The target was the HNH endonuclease from Caloramator.

Target sequence: MFIDPKFKIALKCKECGKFKVFDIDLFKEKLGSFHCDCKNNILNYGIKGANIILEADCVFCNKKHRLKFKVRDIIEKPLKIINCPFTDFEIIFAGKNNSVDDIISKYESDMIELLKLLGFDIQVNLRRF

Starting binder: VSKRHLRNLKNWLISNEDKLTPSKRFAVLRVIRKVIRSLKKGSSARRRVLRRQKRVIRRLLSDEKAIQELISILEAIINN

Predicted complex (target, then binder):
């Protein structure tokens, strides 16, 4: 059985408001630390046995969440969506190929549609989200 | 959703812009999106969505006037 340990992981930085996308290769690094361009540490990960431990800085509840998942559930699926345990909003996207980029684009499209519905000028307001 | 309610949401967002970090503004927009999407559901489901979003609003914001204003607009939306 062939297992591809490479995937992308994305979350939104609470300080700058931008989605950040990181590449992870579990055969190269069993643990890692990711920072936004604004220097905020937004995600740490580590492998413990068959599990991956994520420590994520949550944009919605302003707490660090320590979340445990089976490695297989992340690397063998095209997309894993992880929610804040308190708000149930989607906070982390992990996946293969273009799946993370595609869900971010859908997320941003949904926000553009909402801003239009509310009557905002999209060109002026687009970067705020 | 009526034009009046949409205008009230826009005005609330403008009036509170200085009180919202980019991430909090994003989170408030997600709340609004969930409530508007709930209008496709039955009455009890809409109320469950709003009840949960009220809790989220209170976690996101500290200004009680802003909280009550937003909740009032959202309640008016689901009751129409």
């Amino acid at each position: 059985m062939f297992i591809d340990p490479k995937f992308k992981i994305a979350l939104k930085c609470k300080e700058c408001g931008k989605f950040k996308v990181f590449d992870i290769d579990l055969f190269k690094e069993k643990l890692g630390s990711f920072h936004c361009d604004c220097k905020n540490n937004i995600l740490n990960y580590g492998i413990k046995g068959a599990n991956i431990i994520l420590e994520a800085d949550c944009v919605f509840c302003n707490k660090k969440h320590r979340l445990k998942f089976k490695v297989r559930d992340i690397i063998e699926k095209p997309l894993k969506i992880i929610n804040c345990p308190f708000t149930d909003f989607e906070i982390i996207f992990a996946g293969k190929n273009n799946s993370v980029d595609d869900i971010i684009s859908k997320y941003e499209s949904d926000m553009i549609e909402l801003l239009k519905l509310l009557g905002f000028d999209i060109q002026v307001n687009l970067r705020r989200f | 959703v009526s034009k009046r309610h949409l205008r009230n949401l826009k005005n609330w967002l403008i009036s509170n812009e200085d009180k919202l970090t980019p991430s909090k503004r994003f989170a408030v927009l997600r709340v609004i999106r969930k409530v508007i999407r709930s209008l496709k559901k039955g009455s009890s489901a809409r109320r469950r969505v709003l009840r949960r979003q009220k809790r989220v609003i209170r976690r996101l914001l500290s200004d009680e006037k802003a909280i009550q204003e937003l909740i009032s607009i959202l309640e008016a939306i689901i009751n129409n």

Nothing was measured in a laboratory; all structures and outcomes are computed predictions.

## Variant 1: F26Y and K34R

In the binder's second helix, F26 lay against target K12, F60 and M111, and K34 against target F89. With F26Y and K34R, predicted affinity rose, and this variant became the parent, the base for subsequent mutations. Y26 added target F129, while R34 gained hydrogen bonds to the backbone of target T87 and D88 and a salt bridge with E90. Arginine's multiple donors plausibly suited this acidic loop, but neither mutation was tested alone.

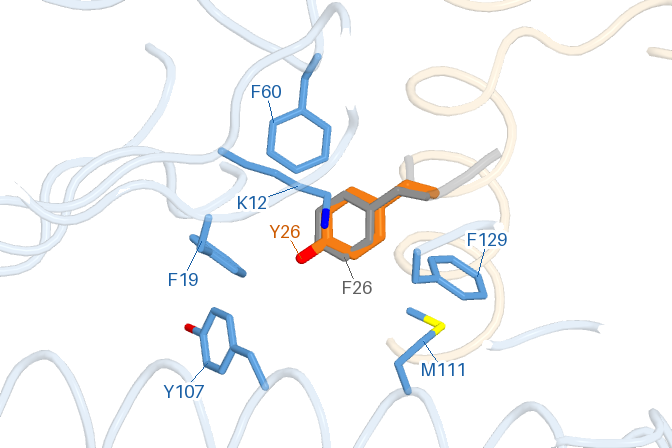
F26Y near target K12, F60, M111 and F129, with the old side chain gray, the new one orange and target residues blue. Each close-up shows one of several predicted models, with close polar atoms joined by dashes; only those that persist from model to model count as bonds in the text.

## Variant 2: P22G

Binder P22, in a loop, had no lasting target contact. With P22G, binding was expected to stay about level, and the parent was retained. Glycine made no steady contact either.

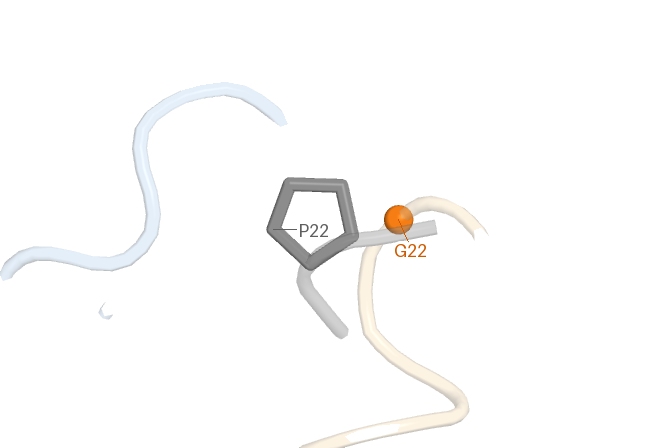
P22G, with no target residue close enough to draw.

## Variant 3: L29W and R34Q

In the second helix, L29 rested on target M111, L114, L115 and F129, while R34 engaged the target's T87–E90 loop. For L29W with R34Q, predicted binding was weaker than the parent's. Tryptophan additionally reached target L118, F120 and R128, but binder Y26 lost target M111, and Q34 left the loop. Crowding, lost polar bonds or both may have outweighed the broader packing.

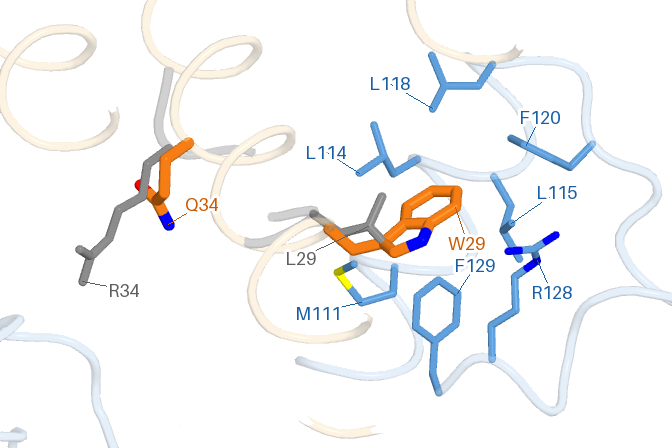
L29W and R34Q, with target residues including M111, L114, L115 and F129.

## Variant 4: A27E

Binder A27 sat against target F60. Introducing A27E was a large setback for predicted binding. Glutamate touched target F60 and F89, while binder Y26 lost target K12 and F60. A carboxylate was probably costly to bury among aromatic rings.

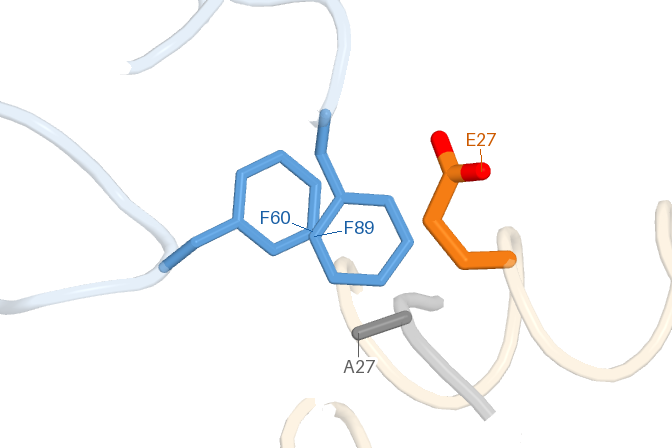
A27E beside target F60 and F89.

## Variant 5: K10Q

In the first helix, K10 touched target G119 and F120 and hydrogen-bonded to the G119 backbone. K10Q was predicted to preserve affinity and was not adopted. Glutamine kept these interactions and added target L118, suggesting that a hydrogen-bond donor sufficed without the charge.

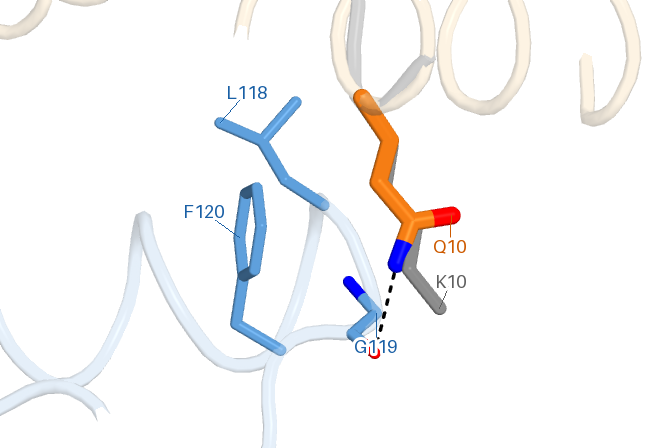
K10Q beside target L118, G119 and F120.

## Variant 6: L6Y

L6, also in the first helix, leaned on target L117. The L6Y variant's computed affinity stayed near the parent's, so leucine remained. Tyrosine also reached target L118, but binder R25 and Y26 lost contacts, perhaps offsetting that gain.

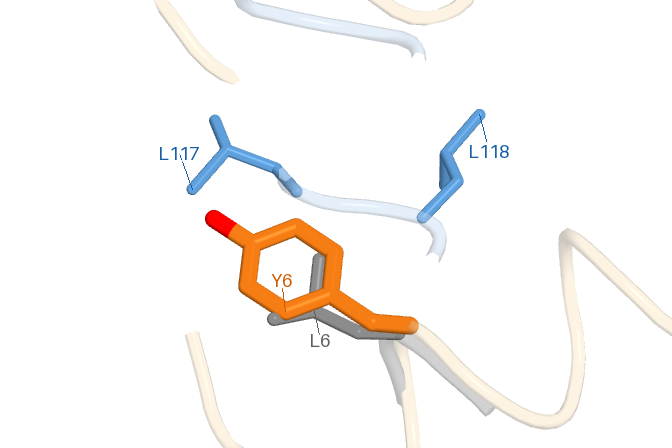
L6Y beside target L117 and L118.

## Variant 7: V31K and R37K

In the second helix, V31 touched target F89, and R37 formed a salt bridge with target D110, near the like charge of K106. With V31K and R37K, predicted affinity fell sharply. The complex could not be placed reliably, leaving the new contacts unknown. Putting a charge against target F89 was a plausible cause, though R37K may have contributed.

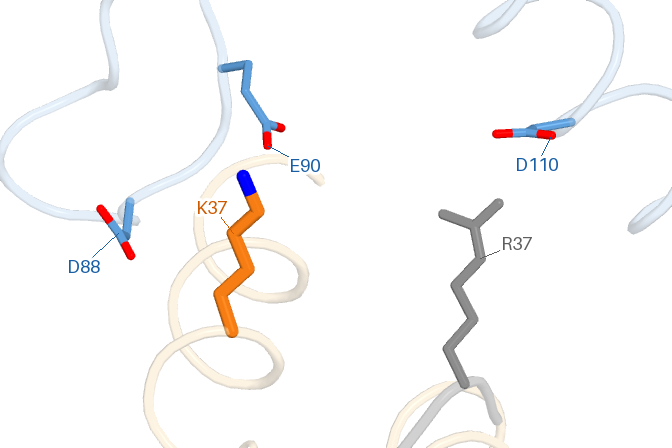
R37K, with the variant laid onto the parent's pose, near target D88, E90 and D110.

## Variant 8: R25Y

R25, early in the second helix, hydrogen-bonded to target N125 and touched F129. With R25Y, binding was expected to increase, and this became the parent. Tyrosine lay against target R128, and binder L6 and K10 gained target L118. An aromatic ring probably suited R128 better than another positive charge did.

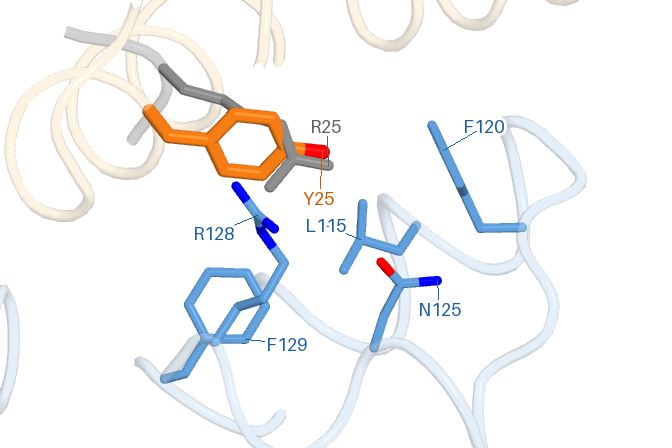
R25Y near target L115, N125, R128 and F129.

## Variant 9: K10Q and V31D

Binder K10 contacted target L118 through F120, and V31 met target F89. For K10Q with V31D, predicted binding was far weaker than the parent's. Q10 kept its contacts, whereas D31 only grazed target F89. Since K10Q had been neutral in the earlier parent, the likelier cause was aspartate, placed beside an aromatic ring in an already acidic target loop.

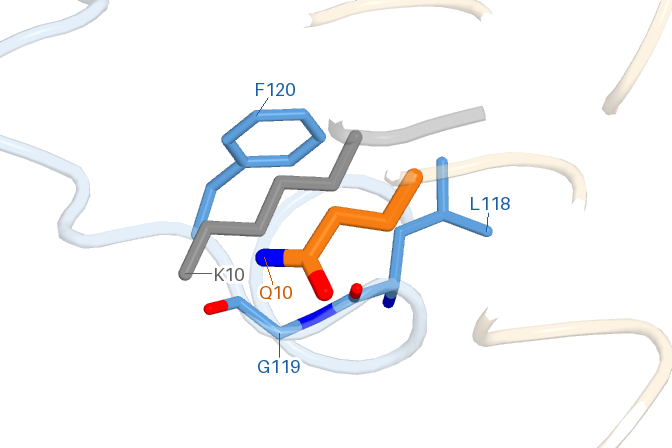
K10Q beside target L118, G119 and F120.

## Variant 10: R30M and R59A

Second-helix R30 lay among target F60, F89, Y107 and M111 and formed a salt bridge with E90. Third-helix R59 touched target C61 and F86. Together, R30M and R59A were a major setback for modelled binding. Methionine kept the packing without the salt bridge, and alanine lost touch with the target. Either loss could have mattered.

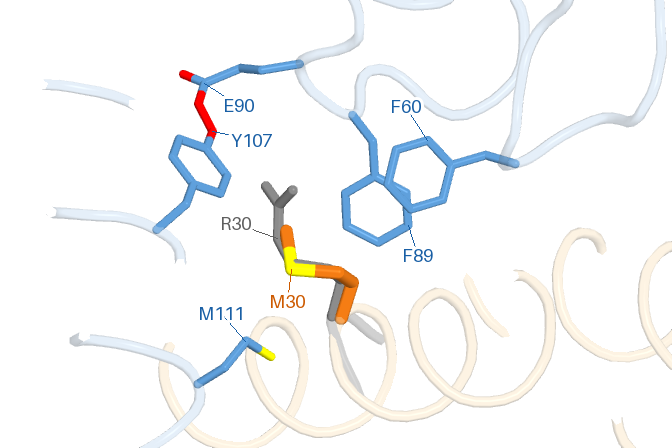
R30M among target F60, F89, E90, Y107 and M111.

## Variant 11: L9S and R30I

First-helix L9 rested on target L118, and R30 linked the target's aromatic cluster to E90. L9S with R30I was predicted to reduce affinity greatly. Serine scarcely reached target L118, and isoleucine lost target Y107, M111 and E90. Both side chains were probably too short, though their separate costs were unresolved.

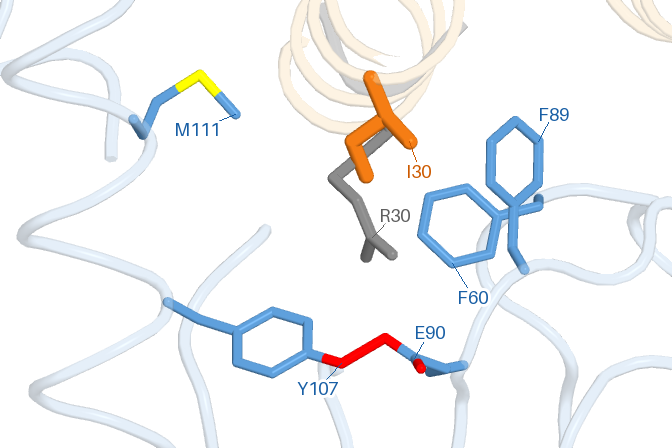
R30I near target F60, F89, E90, Y107 and M111.

## Variant 12: R33K and R59Y

Second-helix R33 formed salt bridges with target D110 and E113 and touched M111 and L114, while R59 met target C61 and F86. With R33K and R59Y, computed affinity stayed roughly level, and the parent stood. Lysine retained target D110 and M111; tyrosine retained C61 and F86 and added T87. Keeping charge at one position and bulk at the other may have been enough.

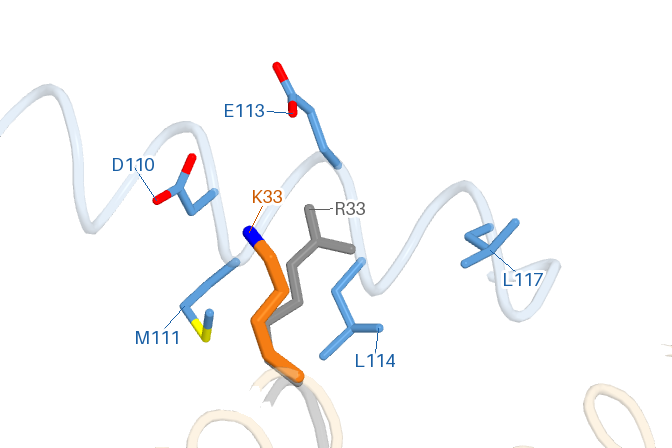
R33K near target D110, M111, E113 and L114.

## Variant 13: R30M and R47M

Binder R30 paired with target E90 amid the aromatic cluster, while third-helix R47 had no stable target contact. With R30M and R47M, predicted affinity fell. M30 again kept the packing but lost the salt bridge, and M47 remained out of contact, making position 30 the likelier cause.

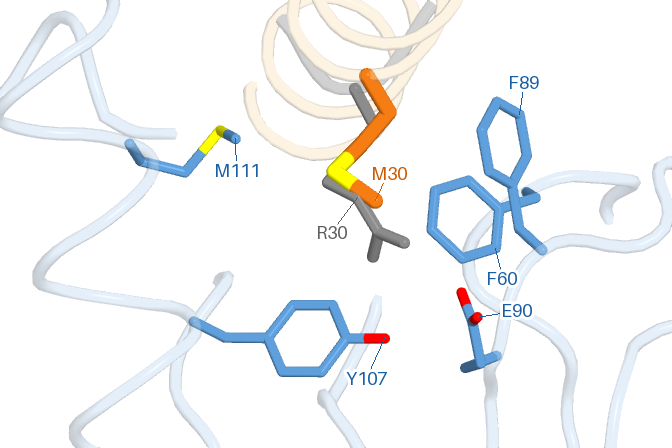
R30M among target F60, F89, E90, Y107 and M111.

## Variant 14: R30M

Binder R30, with its packing and its salt bridge to target E90, was next replaced alone. With R30M, binding was expected to decrease. Methionine touched target F89, Y107 and M111 but lost F60 and E90. The salt bridge, absent from every R30M variant, probably mattered most. The steeper decline in variant 10 suggested that R59A had carried its own cost.

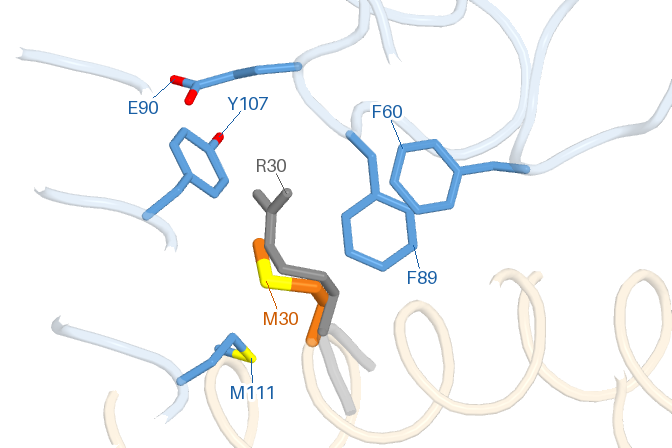
R30M near target F60, F89, E90, Y107 and M111.

## Variant 15: Y25R and R30P

Binder Y25 lay against target R128, and R30 engaged target E90 and the aromatic cluster. For Y25R with R30P, predicted binding was much weaker. R25 hydrogen-bonded to the backbone of target R128 and touched F129, while P30 lost target Y107 and E90. Proline, lacking a backbone hydrogen-bond donor, may also have strained the helix, though the two mutations' shares were unknown.

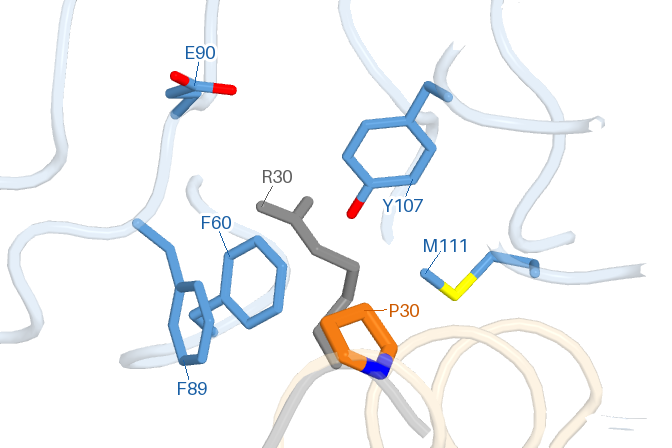
R30P near target F60, F89, E90, Y107 and M111.

## Variant 16: A27V and R34K

Binder A27 touched target F60, while R34 met target F89 and hydrogen-bonded to the T87 and D88 backbone. A27V with R34K was neutral for predicted binding and was not carried forward. Valine added target V59; lysine kept F89 but lost the hydrogen bonds. Both mutations may have been tolerated, or a gain may have masked a loss.

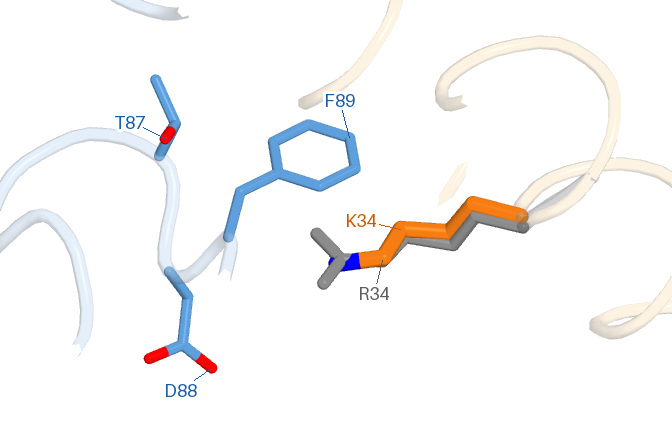
R34K beside target T87, D88 and F89.

## Variant 17: P22G and I36L

In this parent, loop residue P22 touched target C16, and second-helix I36 only brushed target L114 and L117. P22G with I36L was predicted to enhance affinity and became the parent. Both new residues made only marginal contact, but binder S23 gained a backbone-to-backbone hydrogen bond with target K14, and Y25 reached target L115. Glycine may have let the helix start settle closer. However, P22G alone had been neutral in an earlier parent, so neither mutation could take the credit.

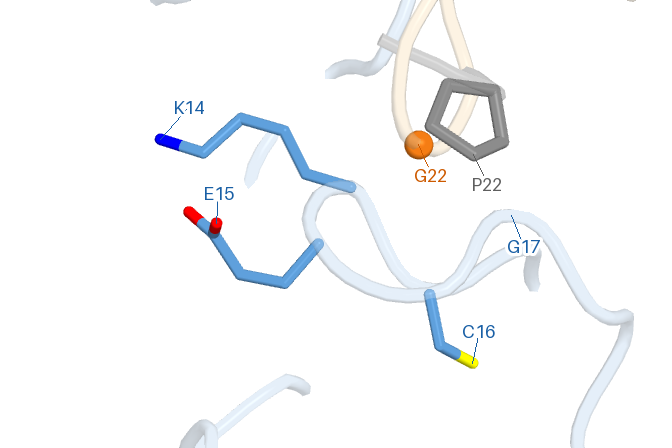
P22G near target K14, E15, C16 and G17.

## Variant 18: Y25R

Binder Y25 now lay against target L115 and R128. The Y25R variant's predicted affinity sank below the parent's. Arginine hydrogen-bonded to target N125 but lost both packing partners. As in variant 8, the ring appeared to suit this site better than a positive charge.

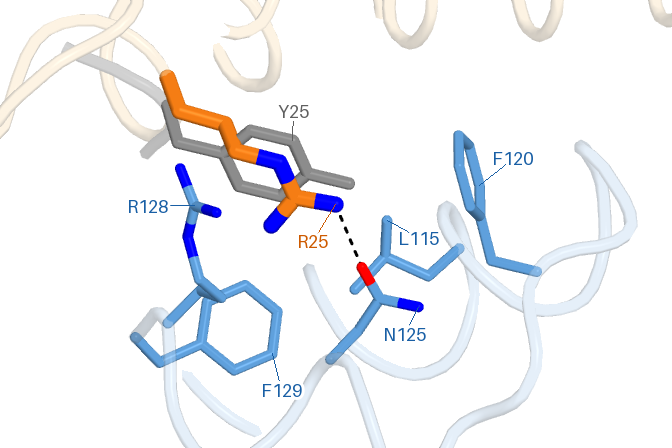
Y25R near target L115, N125, R128 and F129.

## What the predictions favored

Variant 17 was the best design, with predicted binding far stronger than the starting binder's. It carried P22G, R25Y, F26Y, K34R and I36L.

Final binder: VSKRHLRNLKNWLISNEDKLTGSKYYAVLRVIRRVLRSLKKGSSARRRVLRRQKRVIRRLLSDEKAIQELISILEAIINN

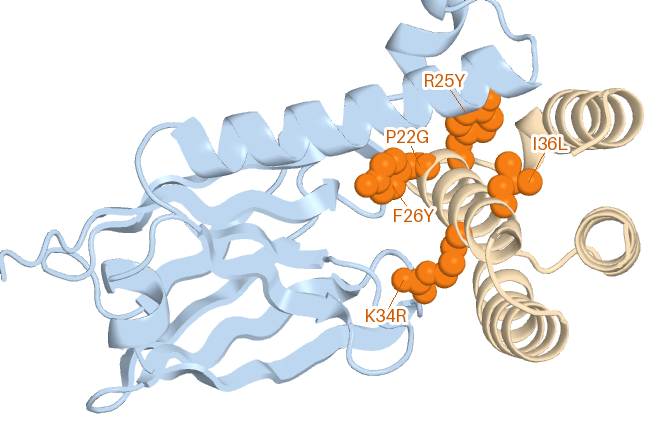
The final complex, with the target pale blue, the binder pale orange and side chains that differ from the start as orange spheres.

The binder's second helix carried most of the modelled interface. The clearest preferences were tyrosine at 25, against target L115 and R128, and arginine at 30, long enough to pack among target F60, F89 and Y107 while pairing with E90. Y26 near target M111 and F129, R34 on the target's T87–D88 backbone, and G22 with L36 were favored only as pairs.

Around these, the favored designs kept small nonpolar residues at 27 and 31 against target F60 and F89, leucine at 29 against target L114 and L115, and positive charges at 33 and 37 facing target D110. The first helix covered target L117–F120, with hydrophobic residues at 6, 9, 13 and 14 and a hydrogen-bond donor at 10. Position 59 accepted arginine or tyrosine.

The predictions argued against glutamate at 27, arginine at 25 and loss of arginine at 30. Less certainly, because the evidence came from double mutants, they disfavored charge at 31, small residues at 9 or 59, and tryptophan at 29 combined with glutamine at 34.